# Editing a minibinder against gamma-glutamylcyclotransferase

The target is a gamma-glutamylcyclotransferase from Protostomia: MTKTFSYFAYGSNLLTDRIKLNNPSAKLKTIGRVSDYALAFDYYSRRWQGAAATIVPSEGSEVWGVVWELSEHDKRTLDKQEGVGSGIYRPIEVSVKTKEDFILPCRAYQLIALEEQDKRPSKVYKDVIIRGAEEHGLPHDYIEKLRMIEDNGYDGPVTIKLPLA

The starting binder is a 79-residue miniprotein: QESLLVRALRYLLDQVLEEARRLPKPGFDTFEEGLDYYEYFVELAKRNGGSDEELDELDEAFEDFQRELNEEVERVRAQ

The predicted pose of the binder on its target:
Amino acid sequence: MTKTFSYFAYGSNLLTDRIKLNNPSAKLKTIGRVSDYALAFDYYSRRWQGAAATIVPSEGSEVWGVVWELSEHDKRTLDKQEGVGSGIYRPIEVSVKTKEDFILPCRAYQLIALEEQDKRPSKVYKDVIIRGAEEHGLPHDYIEKLRMIEDNGYDGPVTIKLPLA
Amino acid sequence: QESLLVRALRYLLDQVLEEARRLPKPGFDTFEEGLDYYEYFVELAKRNGGSDEELDELDEAFEDFQRELNEEVERVRAQ
Repeated sequence: MTKTFSYFAYGSNLLTDRIKLNNPSAKLKTIGRVSDYALAFDYYSRRWQGAAATIVPSEGSEVWGVVWELSEHDKRTLDKQEGVGSGIYRPIEVSVKTKEDFILPCRAYQLIALEEQDKRPSKVYKDVIIRGAEEHGLPHDYIEKLRMIEDNGYDGPVTIKLPLA
Repeated sequence: QESLLVRALRYLLDQVLEEARRLPKPGFDTFEEGLDYYEYFVELAKRNGGSDEELDELDEAFEDFQRELNEEVERVRAQ
């Protein structure tokens, strides 16, 4: 029996094609939201050519996302992607209120290094996030908020191999 | 004896670290460069039928890189 854990994704791993590149065991569990956090962008990512996604404390706000079930082996891979050993993102536990109205404790990742930088995601990165949100039927008003995020206009190549047509 | 893939990854990660030591502020760009190499070599190993031992050694190479990068980041901050 393979032990599994629940992972709350709010960034590029909303998109099934993205998460399965490095985490082929990922299984969709549900969608939900985390209260008193807001989606934010900070710290430039060379891979995405723009600011990387995070969640920050924000009273009265919420972040919608996808809950993936992953094997315990994939935790090591996911932590490497998130730079846990290098002090980039740190793992946190969040209480996700699922669309079924259950509270589910999930692993999520939050940027440690927050510095004054251009806080705009690239257009390609924002588009991946929006595609993932649409794919999983996140609320329409949440998706419209995602569309309103100012991006930096970059829609060129990235090193991540996705079907970005 | 480490496989050729593991030795190649370690060499490339050492080059990334040497370049990082010349930066005023090593960090996320350096990490992402190392991560790109690691992911490429893991994919290559899996396609070539690499053993669990080889995959573990690739993981260890990247973890060593992360530790050394953290040491370099802390060294620069102490200055």

The site on the target combines a strand carrying Y43, Y44 and S45, the following loop with R46 and R47, and a stretch from R76 to I88 that runs from helix into loop. The binder's second helix lies across the strand and both arginines, while its third helix meets target R76, K80, G85 and S86. Nothing here was made or tested, and all structures and binding effects are predictions.

## 1. Y38->F

Binder Y38, on the second helix, rests against target K80. Removing its hydroxyl leaves predicted binding about the same, and the starting design remains the best so far.

F38 keeps the contact with K80, and binder Q66 picks up a hydrogen bond to the backbone of target V84. The ring probably supplies what the lysine needs, with little help from the hydroxyl.

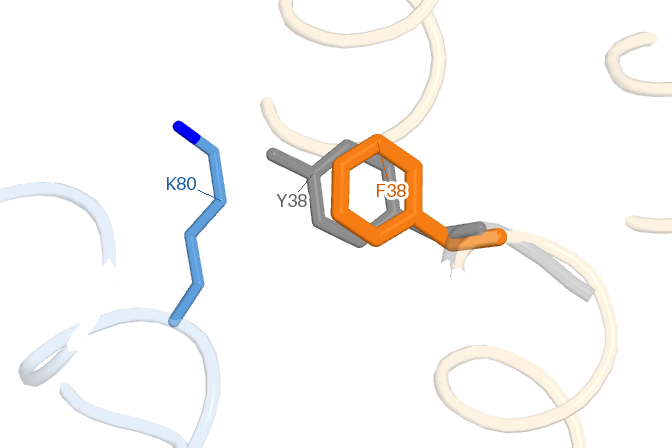
Y38->F beside target K80, with the old side chain in gray, the new one in orange and target residues in blue. In every panel, a dashed line is a polar contact in that particular model; a bond that most other predictions lack is treated as absent in the text.

## 2. E39->A

One residue along, binder E39 forms a salt bridge with target R47. With alanine here, predicted affinity is much lower, so the glutamate stays.

The variant cannot be placed on the target with confidence. Alanine has neither the reach nor the charge to engage the arginine, which suggests that this ion pair helps anchor the helix.

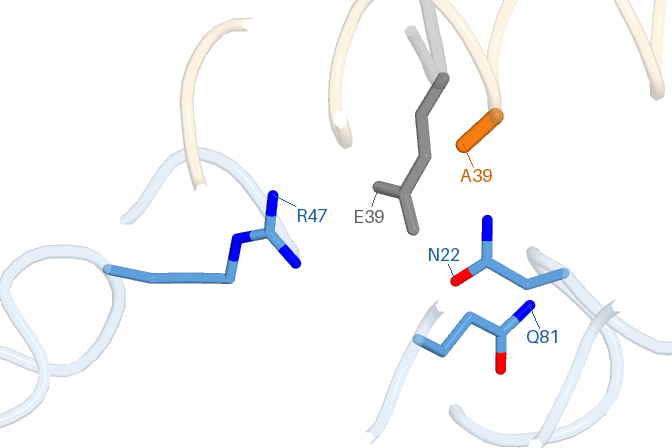
E39->A with target N22, R47 and Q81.

## 3. F28->I

Binder F28, early in the second helix, sits against target Y43, Y44, S45 and I88. The calculation finds little to choose between isoleucine and phenylalanine, and the edit is not kept.

I28 touches the same residues. Nearby, binder D29 gains a salt bridge with target R46 and binder F31 reaches target Q81 and E82, while a few packing contacts disappear. This patch seems to accept hydrophobic bulk without requiring a ring.

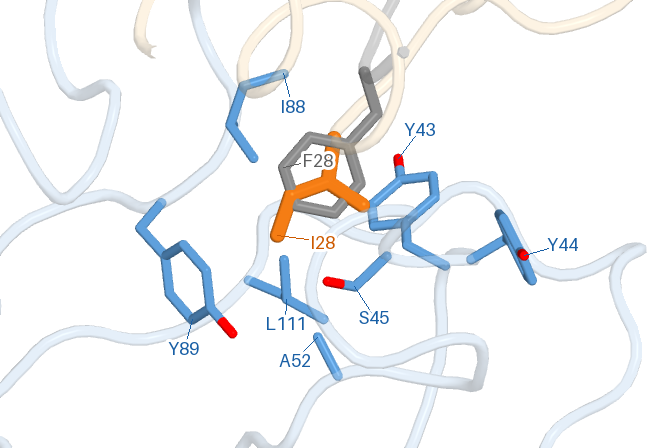
F28->I among target Y43, Y44, S45 and I88.

## 4. D59->T and E63->R

These binder acids lie a turn apart on the third helix. Both touch target R76 and K80, with D59 forming a salt bridge to R76 and E63 to both. Predicted binding is weaker after the two edits, and neither is kept.

No reliable pose emerges. Removing both acids and adding an arginine opposite a basic patch probably turns attraction into repulsion, though the edits cannot be judged separately.

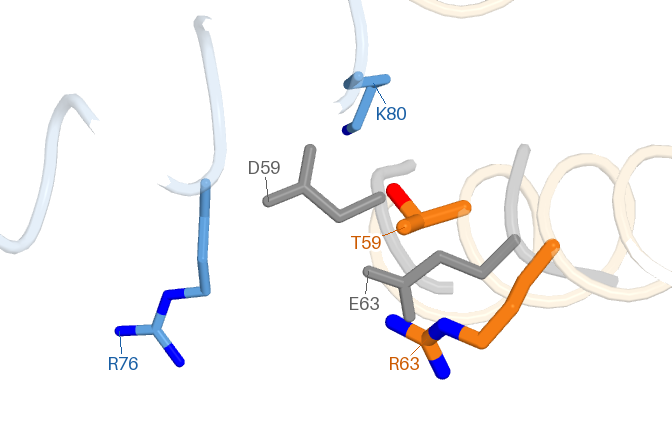
D59->T and E63->R opposite target R76 and K80.

## 5. F31->A and E63->R

Binder F31 covers target G83, S86 and I88, and binder E63 pairs with target R76 and K80. This combination is inferior by the score, so the starting design stands.

Its placement is again uncertain. Alanine would leave space where the ring was, and arginine would face like charges. Because E63->R has not been tried alone, the cost of losing the ring is unknown.

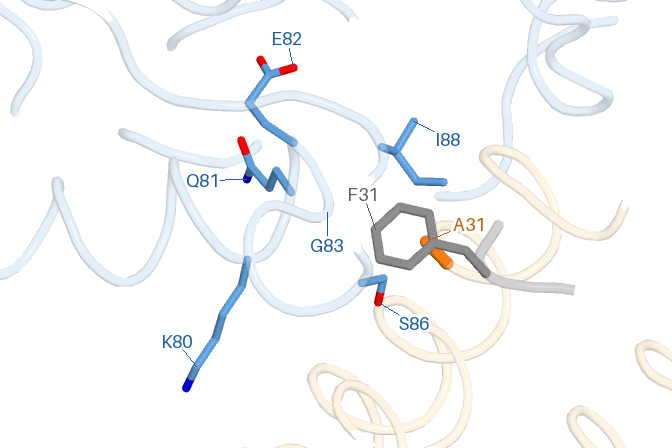
F31->A with target G83, S86, I88 and their neighbors.

## 6. E32->R

Binder E32 nestles against target S45, R46 and R47, hydrogen bonding to the serine and to the backbone of both arginines. Arginine in its place is strongly disfavored by the calculation and is dropped.

The model yields no dependable complex. A carboxylate can accept hydrogen bonds from a serine hydroxyl and backbone NH groups. Arginine cannot take over that role, and it brings positive charge to an already positive loop.

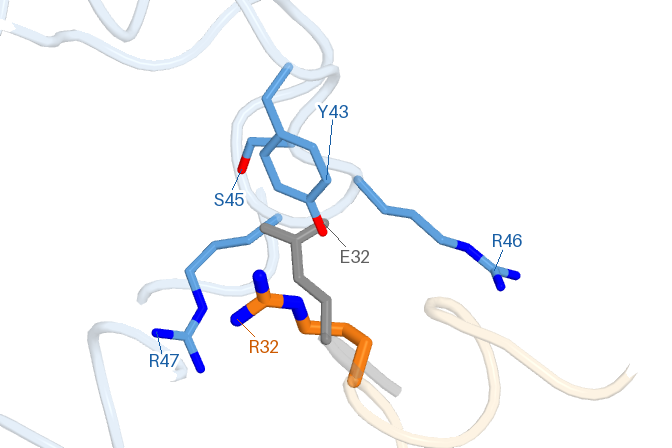
E32->R at target S45, R46 and R47.

## 7. E32->K

Here lysine replaces the same binder glutamate, with its hydrogen bonds to target S45 and the R46–R47 backbone. Predicted binding is far weaker, and E32 remains.

This variant also lacks a trustworthy pose. Lysine is slimmer than arginine but is likewise a positive donor, so the trouble probably goes beyond the bulk of a guanidinium group.

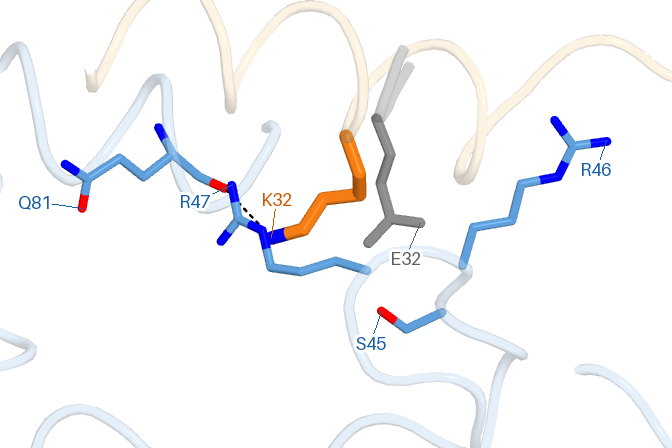
E32->K at target S45, R46 and R47.

## 8. E32->Y and Y38->D

This design changes both the binder glutamate held by target S45–R47 and the binder ring lying against target K80. Its predicted affinity falls far below that of the best design so far, and both edits are discarded.

There is no convincing pose to inspect. Tyrosine is neutral but bulky, and is unlikely to reproduce a carboxylate's hydrogen bonds, while aspartate offers the lysine little surface. Either edit could be responsible.

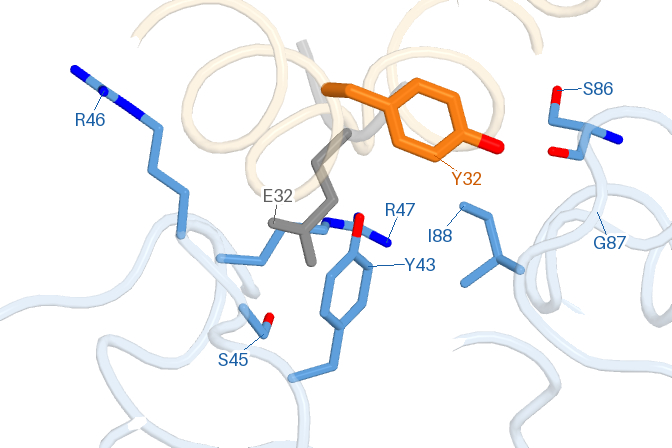
E32->Y near target S45, R46 and R47, with the variant laid onto the earlier design's pose.

## 9. K25->R and E39->P

Binder K25, in the loop before the second helix, forms a salt bridge with target E115, and binder E39 forms one with target R47. The calculation heavily disfavors the pair of edits, and neither goes forward.

The binding mode is unresolved. Arginine preserves the charge at 25, whereas proline removes the acid at 39 and may distort the helix. Given the earlier alanine result, proline is the likelier cause.

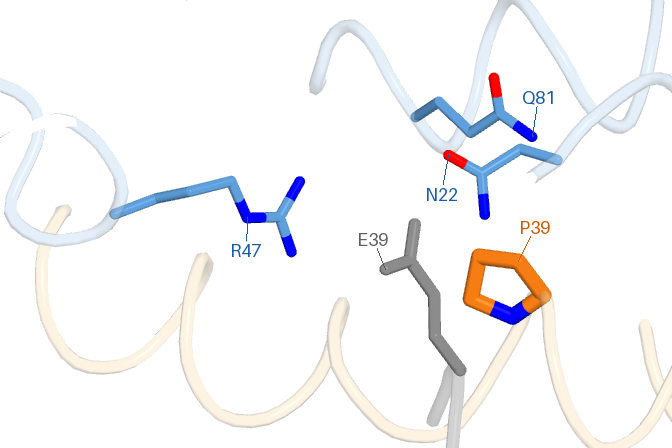
E39->P with target N22, R47 and Q81.

## 10. Y38->D and E63->H

Binder Y38 and E63 approach target K80 from different helices, and E63 also pairs with target R76. With both replaced, predicted binding is much weaker, leaving the starting design in place.

The complex cannot be modelled confidently. Histidine is mostly neutral, and an aspartate at 38 apparently does not make up for losing the ring and the original acid together. Their separate costs are unclear.

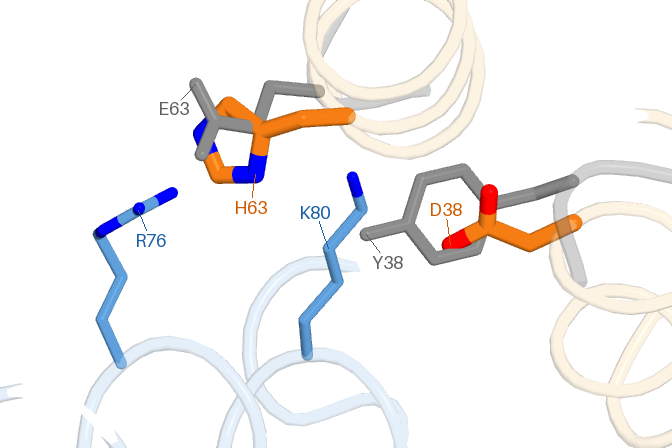
E63->H and Y38->D around target R76 and K80.

## 11. F28->L and E63->D

Binder F28 contacts target Y43, Y44, S45 and I88, while binder E63 bridges target R76 and K80. Predicted affinity is higher with these edits, and this becomes the best design so far.

L28 covers the same patch, and D63 keeps a salt bridge with K80. Binder F31 now reaches target Q81 and E82, and binder E33 meets target R46, although binder L35 and D59 lose some packing. Both edits preserve chemical character while shrinking the side chain, which may let the helices seat better. Neither can take the credit alone.

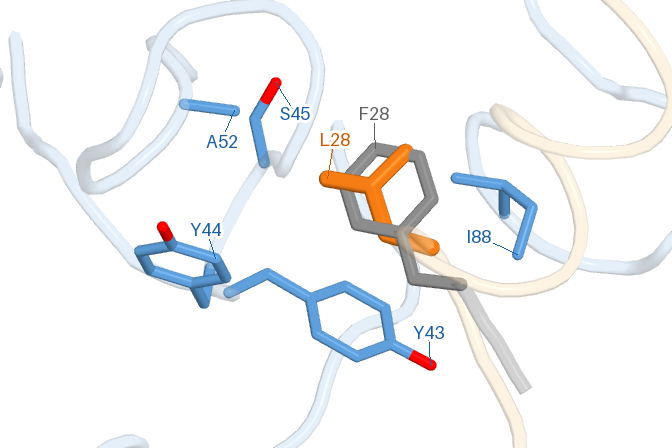
F28->L among target Y43, Y44, S45 and I88.

## 12. E39->L and R77->Q

In the best design so far, binder E39 hydrogen bonds to target N22 as well as pairing with R47. Binder R77, near the end of the third helix, only grazes target Y43, G87, I112 and A113. The edited design is far inferior by the score and is set aside.

The binder shifts on the target. L39 lies against target N22 and Q81 with no salt bridge, and binder Q77 makes no consistent contact. Binder L35 and Y38 find new contacts, but L28 loses target Y44 and I88. As with alanine, losing the acid at 39 is a plausible cause, though the second edit may contribute.

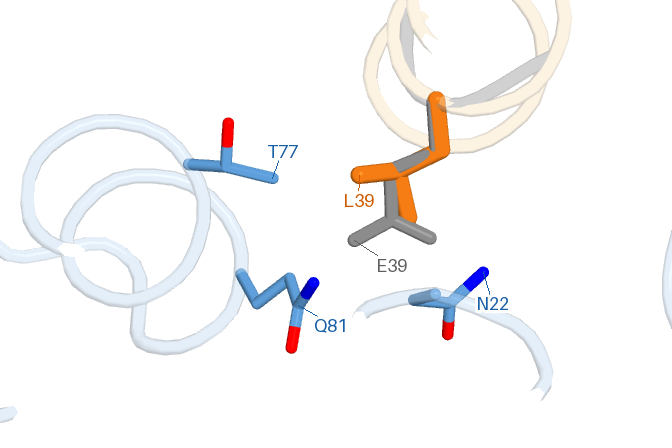
E39->L with target N22, T77 and Q81, with the old binder laid onto the new pose.

## 13. N70->R

Binder N70, on the third helix, currently touches target S86 and hydrogen bonds to the backbone of G87. Arginine is favored by the calculation and joins L28 and D63 in the best design so far.

R70 stretches along target G85, S86 and G87 and hydrogen bonds to the backbone of V84. This glycine-rich loop leaves its main chain accessible, which probably suits a long side chain able to donate to a carbonyl.

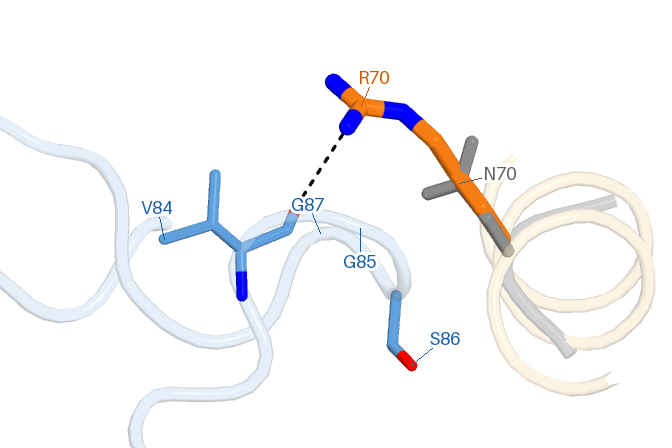
N70->R along target V84, G85, S86 and G87.

## 14. D63->Q

In the updated model, binder D63 forms salt bridges with both target R76 and K80. Glutamine gives weaker predicted binding, so the aspartate is retained.

Q63 has no lasting contact with the target. Binder D59 and Y38 make new polar contacts with K80, but these apparently do not compensate. Since glutamine is close to the original glutamate in size, this single edit points to negative charge as the useful feature.

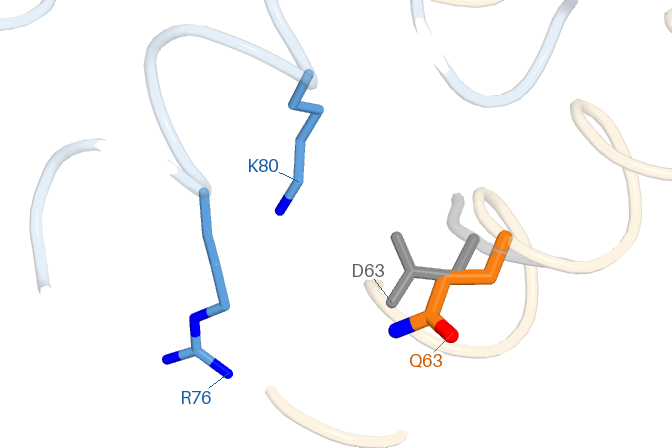
D63->Q opposite target R76 and K80.

## 15. D59->W

Binder D59 makes only glancing contact with target R76 and K80 in the best design so far. Predicted affinity is lower with tryptophan, and the edit is not adopted.

W59 does lie against both residues, so added contact is not enough. An acid near this basic pair probably helps even without a steady salt bridge, although the ring's bulk could also carry a cost.

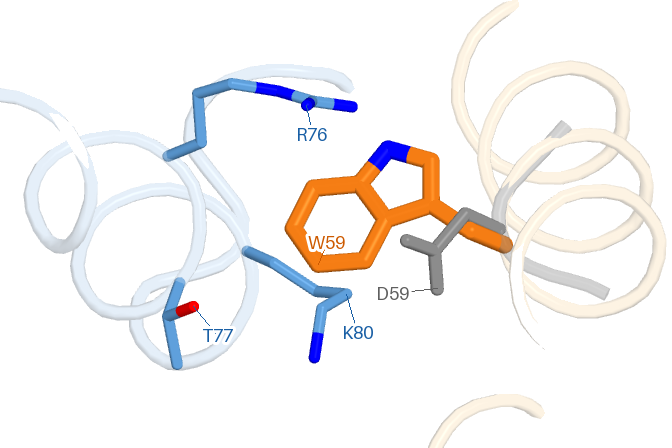
D59->W with target R76, T77 and K80.

## 16. F31->H

Binder F31 now sits against target Q81, E82, G83 and I88. The histidine variant is superior by the score and becomes the best design so far.

H31 touches target G83, S86 and I88, and hydrogen bonds to S86 and the backbone of K80. Binder D59 gains a salt bridge with K80 and binder E32 packs against target R46, while binder Q66 gives up its hydrogen bond to S86. Imidazole likely fits because it keeps a flat ring while satisfying polar groups that phenylalanine could only cover.

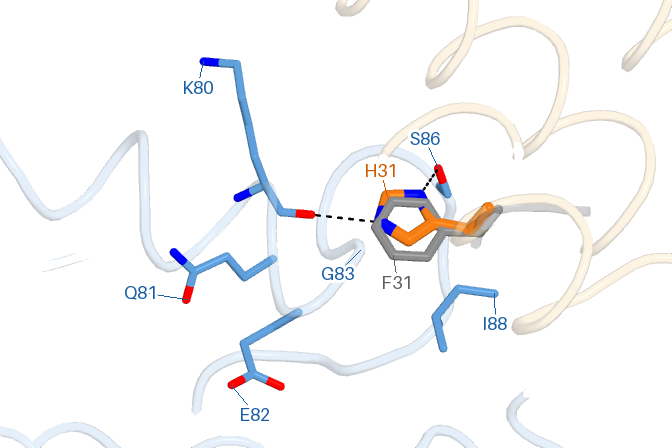
F31->H among target K80, G83, S86 and I88.

## 17. Y37->I and E43->A

Binder Y37 and E43 are both on the second helix, and neither has a persistent contact with the target. Predicted binding is essentially unchanged, and the edits are not carried forward.

I37 and A43 make no regular contacts either, as expected for positions outside the working interface.

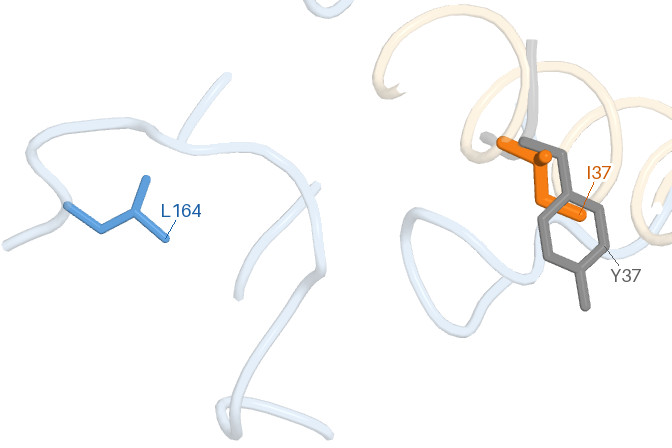
Y37->I with target L164.

## The resulting design

The best design overall carries F28->L, F31->H, E63->D and N70->R: QESLLVRALRYLLDQVLEEARRLPKPGLDTHEEGLDYYEYFVELAKRNGGSDEELDELDEAFDDFQRELREEVERVRAQ

Its predicted binding is much stronger than that of the starting design, and its interface is modelled with confidence.

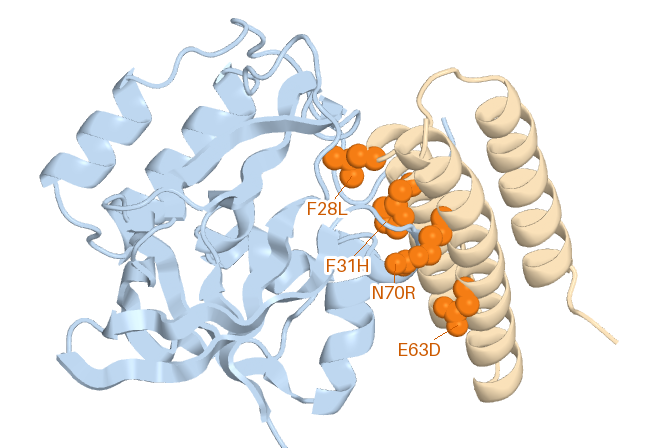
The final complex, with the target in pale blue, the binder in pale orange and the side chains that differ from the start as orange spheres.

## What this target wants

The predictions favor acids facing both of the target's basic patches. On the binder's second helix, E32 accepts hydrogen bonds from target S45 and the R46–R47 backbone, and E39 pairs with R47. Binder D36 also pairs with these arginines, though it was never varied. On the third helix, acids at 59 and 63 suit target R76 and K80.

Around those charges, the calculation favors a hydrophobic side chain at binder position 28 against target Y43–S45 and I88, and accepts either tyrosine or phenylalanine at 38 against K80. For the target's G83–G87 loop, it prefers side chains that both pack and hydrogen bond, namely histidine at 31 and arginine at 70.

The main things to avoid, by these predictions, are reversing the charge at 32, removing the acid at 39 or 63, and trading the acid at 59 for bulk.